Mutating a minibinder against dephospho-CoA kinase

This site posed a problem of mixed chemistry: its helices set hydrophobic side chains among many charged and polar ones. A binder had to cover the greasy surface without leaving the neighbouring polar groups stranded from water or partners. The target was dephospho-CoA kinase, and the binder was 63 residues long.

Target sequence: MRKIIGVAGTIGAGKDIVTKYIAEKYGYEVIIMGDLVRKVAKEEGLDESRESLVRVQKEKVEKFGKSYWGKMVVDLIEEKDWKKVVINGIRRVEDYLIPKNHFKEDKFVFLFVDADPKLRAERLIKRGREGDPKNWDEFLIQENWENENFDYDKLRKLYDYKIENNGTLEELYQKVDDFIKKFSLE

Starting binder: SVEDVREDPDGTVTFRFREKDVDDPEFLRRLSRLMGKRAPQDMTATREGDIREVRARLADPRR

Structure prediction before any mutation:
Amino acid sequence: MRKIIGVAGTIGAGKDIVTKYIAEKYGYEVIIMGDLVRKVAKEEGLDESRESLVRVQKEKVEKFGKSYWGKMVVDLIEEKDWKKVVINGIRRVEDYLIPKNHFKEDKFVFLFVDADPKLRAERLIKRGREGDPKNWDEFLIQENWENENFDYDKLRKLYDYKIENNGTLEELYQKVDDFIKKFSLE
Amino acid sequence: SVEDVREDPDGTVTFRFREKDVDDPEFLRRLSRLMGKRAPQDMTATREGDIREVRARLADPRR
């Protein structure tokens, strides 16, 4: 019986930290949705620019249907025969529903990671990665675009558990440990 | 509301709006509709009094 954790979260909320902690402490394998998109872009001879990744993501859905990326996750888990896996970066309902329905006889738990918008903006500004917003106005435009183009509103109605990451790193780890215990995901 | 929106030939879009407009959810939705499915990137924001100006390159992988 597999243990599968789907992870979605708003930009800057800390879902990557949560995923890394789960993988390292509880021995979970990791699928990063963005890495699947980058892999497909590379296979098609495209660079890894934001433009190319958005194009690949959209073109595959248009050509093969909304289930394309979710099926790729299913196929990878089956091919590797992974028993404990975290799927990080779920942004569309189909990326959640397709694996959930395929693994319905397994334990599948959907985790949503969020934080106060001003904290998330501050974290992204401090991080300063290429493509990150440099101020509040840029954050608002980027977040609003993501809300209109991804399924976060729908995904917020589907999670099994929500973590609010408004405190310290140690408080975040405790909330993750509580989640793992609550759902018997050790 | 968005008072002055223009798109330059290089794909850069400039949004000019009042500081108060960002508290209006309908205004934010209108900004997103103007961008469509093209993701904003390489953004630069400037401020002149209560007027905000954001310039963004919109990603259009189909062109």
């Amino acid at each position: 019986m597999r243990k599968i954790i789907g992870v979605a979260g708003t930009i800057g909320a800390g879902k990557d930290i949560v995923t890394k902690y789960i993988a390292e402490k509880y021995g979970y394998e990791v699928i990063i949705m963005g890495d699947l998109v980058r892999k497909v872009a590379k296979e098609e001879g495209l660079d890894e620019s934001r433009e190319s990744l958005v194009r690949v993501q959209k073109e595959k859905v248009e050509k093969f249907g909304k289930s394309y990326w979710g099926k790729m996750v299913v196929d990878l888990i089956e091919e590797k025969d992974w028993k404990k896996v975290v799927i990080n970066g779920i942004r569309r309902v189909e990326d959640y529903l397709i694996p959930k329905n395929h693994f319905k006889e397994d334990k599948f738990v959907f985790l949503f990671v969020d934080a106060d918008p001003k904290l998330r903006a501050e974290r992204l500004i401090k991080r300063g990665r290429e493509g990150d917003p440099k101020n509040w106005d840029e954050f608002l435009i980027q977040e609003n675009w993501e809300n209109e183009n991804f399924d976060y509103d729908k995904l917020r109605k589907l999670y099994d558990y929500k973590i609010e990451n408004n405190g310290t790193l140690e408080e975040l780890y405790q909330k993750v440990d509580d989640f793992i215990k609550k759902f018997s995901l050790e | 509301s968005v008072e002055d929106v223009r798109e330059d030939p290089d794909g850069t879009v400039t949004f000019r709006f009042r500081e108060k407009d960002v508290d209006d959810p309908e205004f934010l939705r209108r900004l997103s509709r103007l961008m469509g499915k093209r993701a904003p990137q390489d953004m630069t924001a400037t401020r002149e009094g209560d007027i905000r100006e954001v310039r963004a390159r919109l990603a259009d992988p189909r062109r």

All structures and outcomes here were predicted by a model, and none was measured. Each step made one mutation in the current lead, initially the starting binder.

The run began with R38W, in a binder loop where Arg38 hydrogen-bonded through its backbone to the target's Trp145. The variant came out behind in the prediction and was dropped. The model could not place it reliably, so the cause was unclear, though a bulky indole may have disturbed the loop.

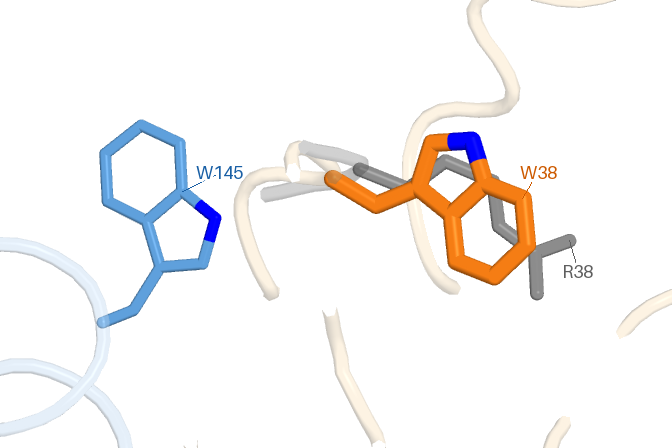
R38W beside Trp145, with the old side chain gray, the new one orange and target residues blue. Here and below, any dashes link polar atoms that lie close in one sampled model; a bond that most other predictions lack is treated as absent in the text.

L58R replaced a binder loop leucine that only grazed the target's Glu51. By the model, this design was less likely to bind, and it was set aside. Despite the nearby acid, no dependable bound arrangement emerged to explain the result.

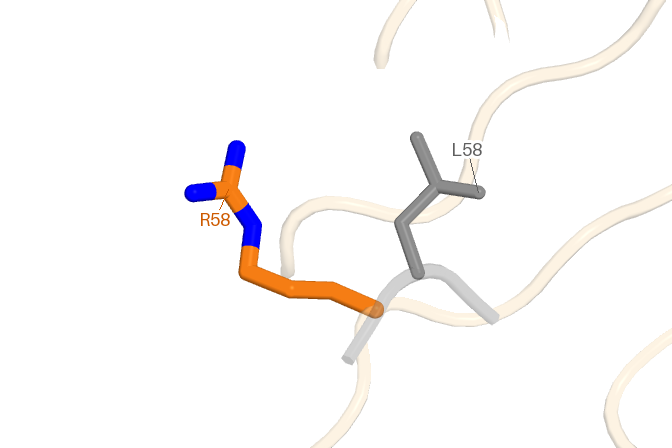
L58R laid onto the earlier design's pose, with no target residue close enough to draw.

Next came K37V, at a binder loop lysine that brushed the target's Val54, Trp145 and Asn149. The prediction was essentially unchanged, and the lead stayed. Valine still skimmed Trp145 and Asn149, suggesting that neither side chain contributed much.

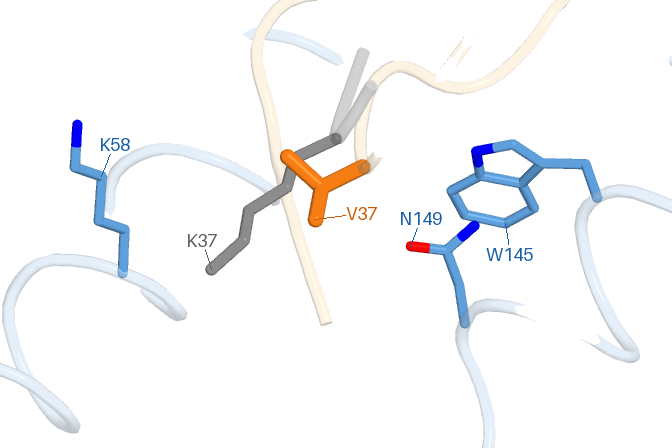
K37V with the target's Lys58, Trp145 and Asn149.

A39P changed a binder loop alanine lying against the target's Arg50 and Trp145. The variant came out far ahead in the prediction and became the current lead. Proline kept those contacts and reached the target's Val54, while the binder's Ala59 met Arg50. The ring probably added nonpolar surface and stiffened the loop in a suitable shape.

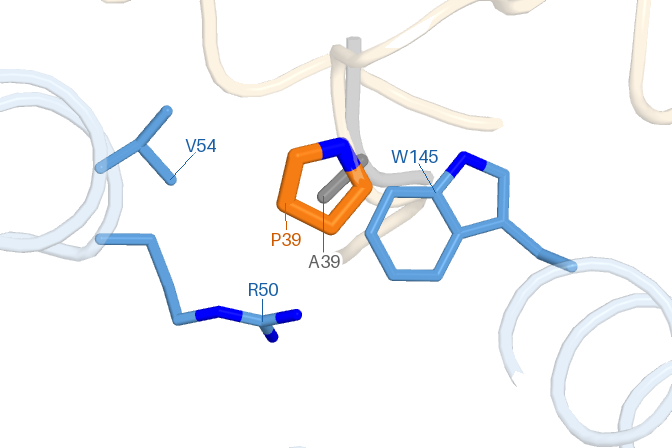
A39P with the target's Arg50, Val54 and Trp145.

In the same binder loop, Met43 rested against the target's Glu138 and Ile141 and made a backbone hydrogen bond to Lys134. With M43N, binding became far less likely, by the model, and methionine was retained. The complex was too uncertain to interpret, but a short polar amide would plausibly cover Ile141 poorly.

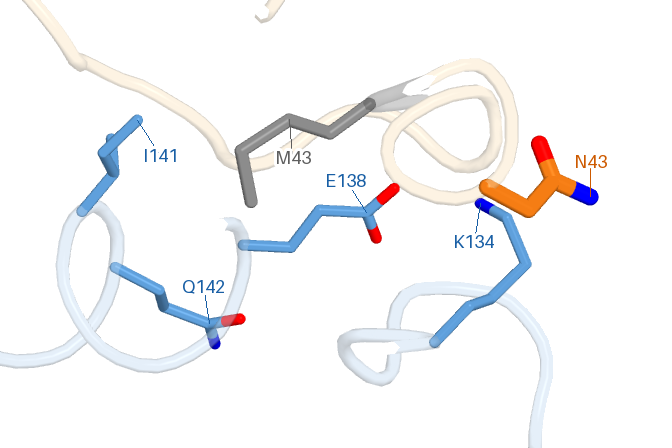
M43N laid onto the earlier pose, with the target's Lys134, Glu138, Ile141 and Gln142.

P61V altered a binder loop proline that touched the target's Val54 and Arg55. It fell behind in the prediction and was not kept. Valine held Val54 but lost Arg55, and the binder's Leu28 and Ser32 let go of the target's Asn144. Proline's rigidity may have helped seat the binder.

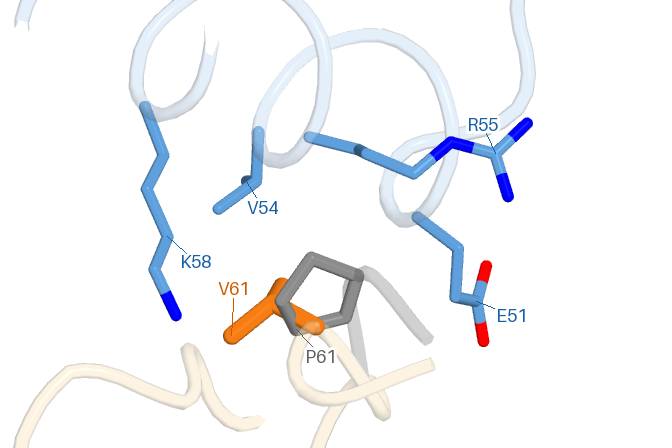
P61V with the target's Glu51, Val54, Arg55 and Lys58.

M43W revisited the binder methionine beside the target's Lys134, Glu138 and Ile141. The model rated this variant much less likely to bind, so it was discarded. No trustworthy pose resulted; the rigid indole may not have fitted where a flexible chain had.

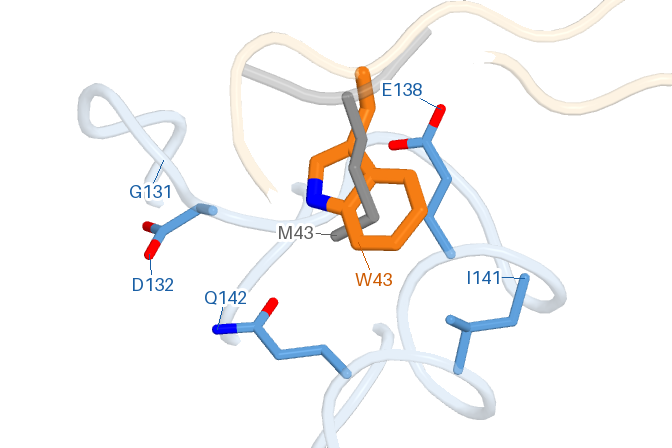
M43W with the target's Gly131, Asp132, Glu138, Ile141 and Gln142.

Ala45, on the binder's third strand, touched the target's Glu138 and hydrogen-bonded to it through the backbone. A45Y finished far behind the current lead in the prediction and was abandoned. Tyrosine still touched Glu138, but the hydrogen bond vanished and the binder shifted, bringing its Glu19 near the target's like-charged Asp137. The ring was probably too large for so close an approach.

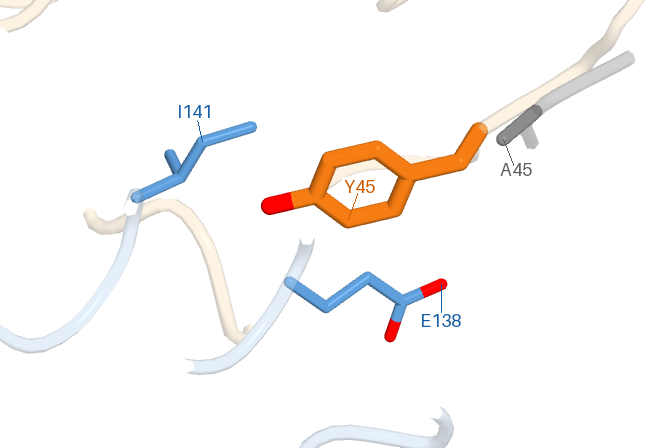
A45Y with the target's Glu138 and Ile141, the old binder laid onto the new pose.

The following step, D60W, replaced a binder loop aspartate in faint contact with the target's Glu51. Its modelled chance of binding dropped sharply, leaving the lead in place. Tryptophan lay against the target's Arg55, but the binder's Gln41 lost its hydrogen bond to Glu51, and Ala45 left Glu138. The new contact apparently cost more than it supplied.

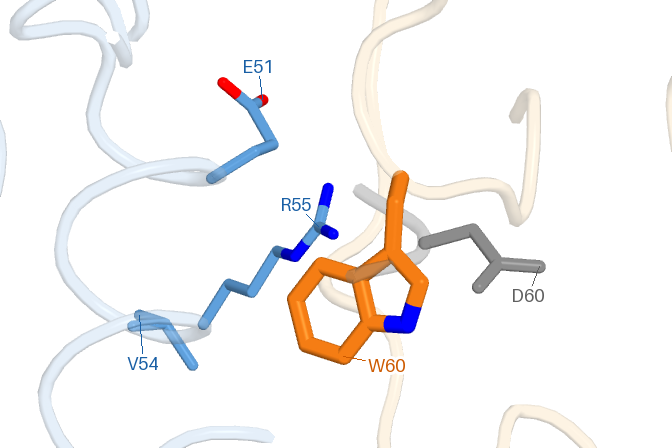
D60W with the target's Glu51, Val54 and Arg55.

R29A shortened an arginine on the binder's second helix that leaned on the target's Glu148. The designs came out about level in the prediction, and arginine stayed. Alanine made no lasting target contact, so the original one seemed dispensable.

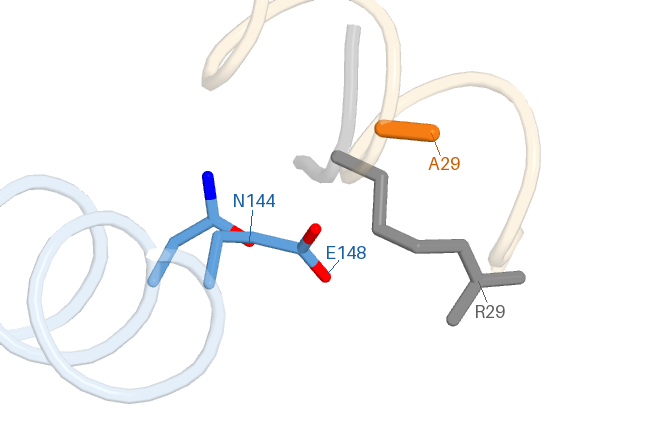
R29A with the target's Asn144 and Glu148.

M43F put phenylalanine in place of the binder methionine contacting the target's Lys134, Glu138 and Ile141. This variant trailed by a wide margin in the prediction and was rejected. The ring touched Glu138, Ile141 and Gln142, but the backbone hydrogen bond to Lys134 was gone. Taken with asparagine and tryptophan, this suggested a need for a slender, flexible, nonpolar chain.

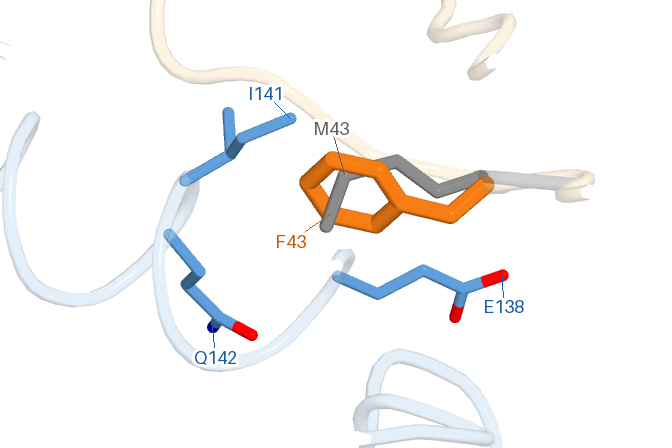
M43F with the target's Glu138, Ile141 and Gln142.

On the binder's second helix, Leu31 only just reached the target's Ile141. L31M was more likely to bind, by the model, and became the current lead. Methionine settled against Ile141 and Asn144, and the binder's Phe15 also met Ile141. Its longer reach probably improved hydrophobic packing enough to offset losses elsewhere, including Leu28's contact with Asn144 and Ala45's hydrogen bond to Glu138.

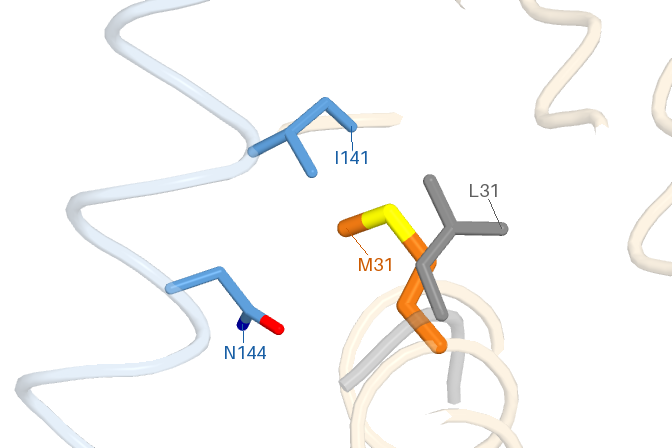
L31M with the target's Ile141 and Asn144.

F17V trimmed a phenylalanine on the binder's second strand that lay against the target's Ile141. The prediction put it far behind, and it went no further. Its placement was uncertain, but the smaller side chain may have left a gap at the interface or within the binder's core.

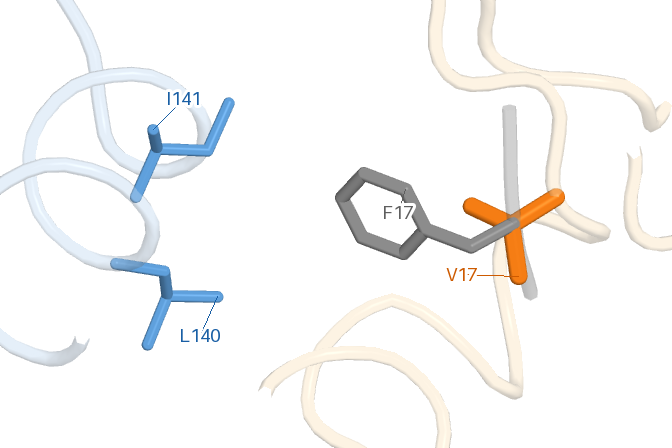
F17V with the target's Leu140 and Ile141.

R62H changed a binder loop arginine sitting near the target's similarly positive Lys58. The variant was about as likely to bind, by the model, and was not adopted. Histidine traded that repulsion for a hydrogen bond to Lys58, which perhaps mattered little so near the binder's chain end.

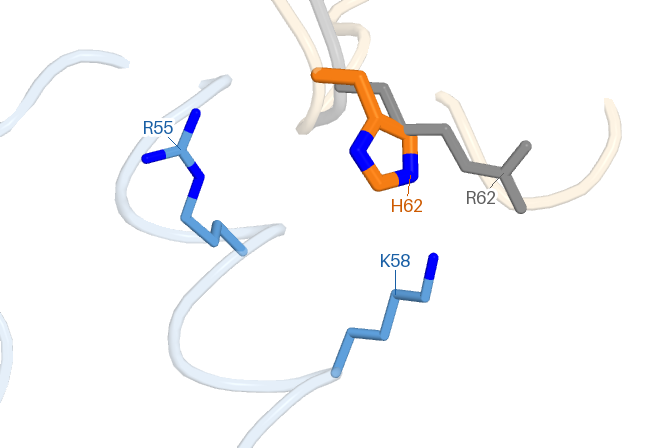
R62H with the target's Arg55 and Lys58.

Met35, on the binder's second helix, spanned the target's Ile141 and Trp145. M35L came out far behind in the prediction, and the lead stood. Leucine kept Trp145 but lost Ile141, and the binder's Ser32 lost its hydrogen bond to Asn144. The shorter, branched chain apparently could not bridge the patch.

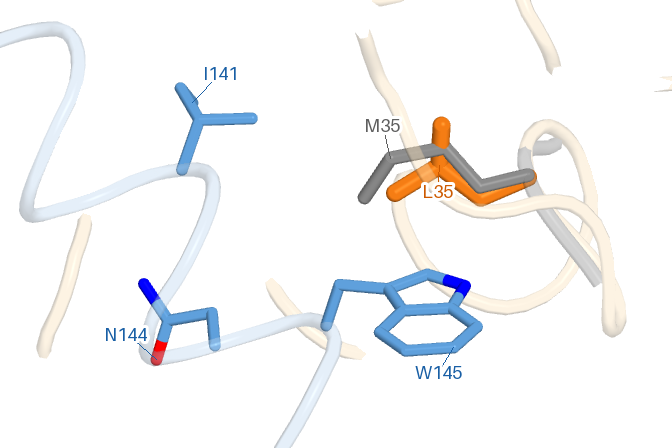
M35L with the target's Ile141, Asn144 and Trp145.

The best design carried A39P and L31M. It came out far ahead of the starting binder in the prediction, with a confidently modelled interface.

Final binder: SVEDVREDPDGTVTFRFREKDVDDPEFLRRMSRLMGKRPPQDMTATREGDIREVRARLADPRR

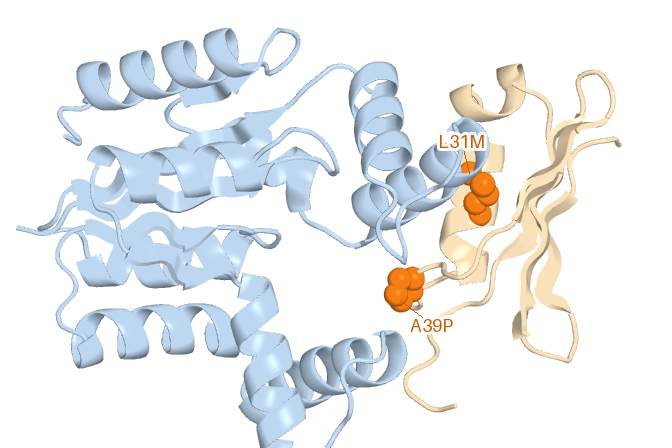
The final complex, with the target pale blue, the binder pale orange and the mutated side chains as orange spheres.

The predictions favored close nonpolar coverage of the target's Ile141 and Trp145. On the binder, that meant flexible methionines at 31, 35 and 43, an aromatic ring at 17, and proline at 39, which also reached the target's Arg50 and Val54. A small residue suited binder position 45, and proline suited 61. Around this patch, the binder's backbone hydrogen-bonded to the target's Arg50, Lys134 and Trp145, and its arginines paired with Asp137 and Glu51, although those salt bridges were never tested directly.

The substitutions tried at binder positions 29, 37 and 62 made little difference. The predictions argued against large aromatics at 38, 43, 45 and 60, arginine at 58, and shorter side chains at 17, 35 and 43 that risked uncovering the target's Ile141.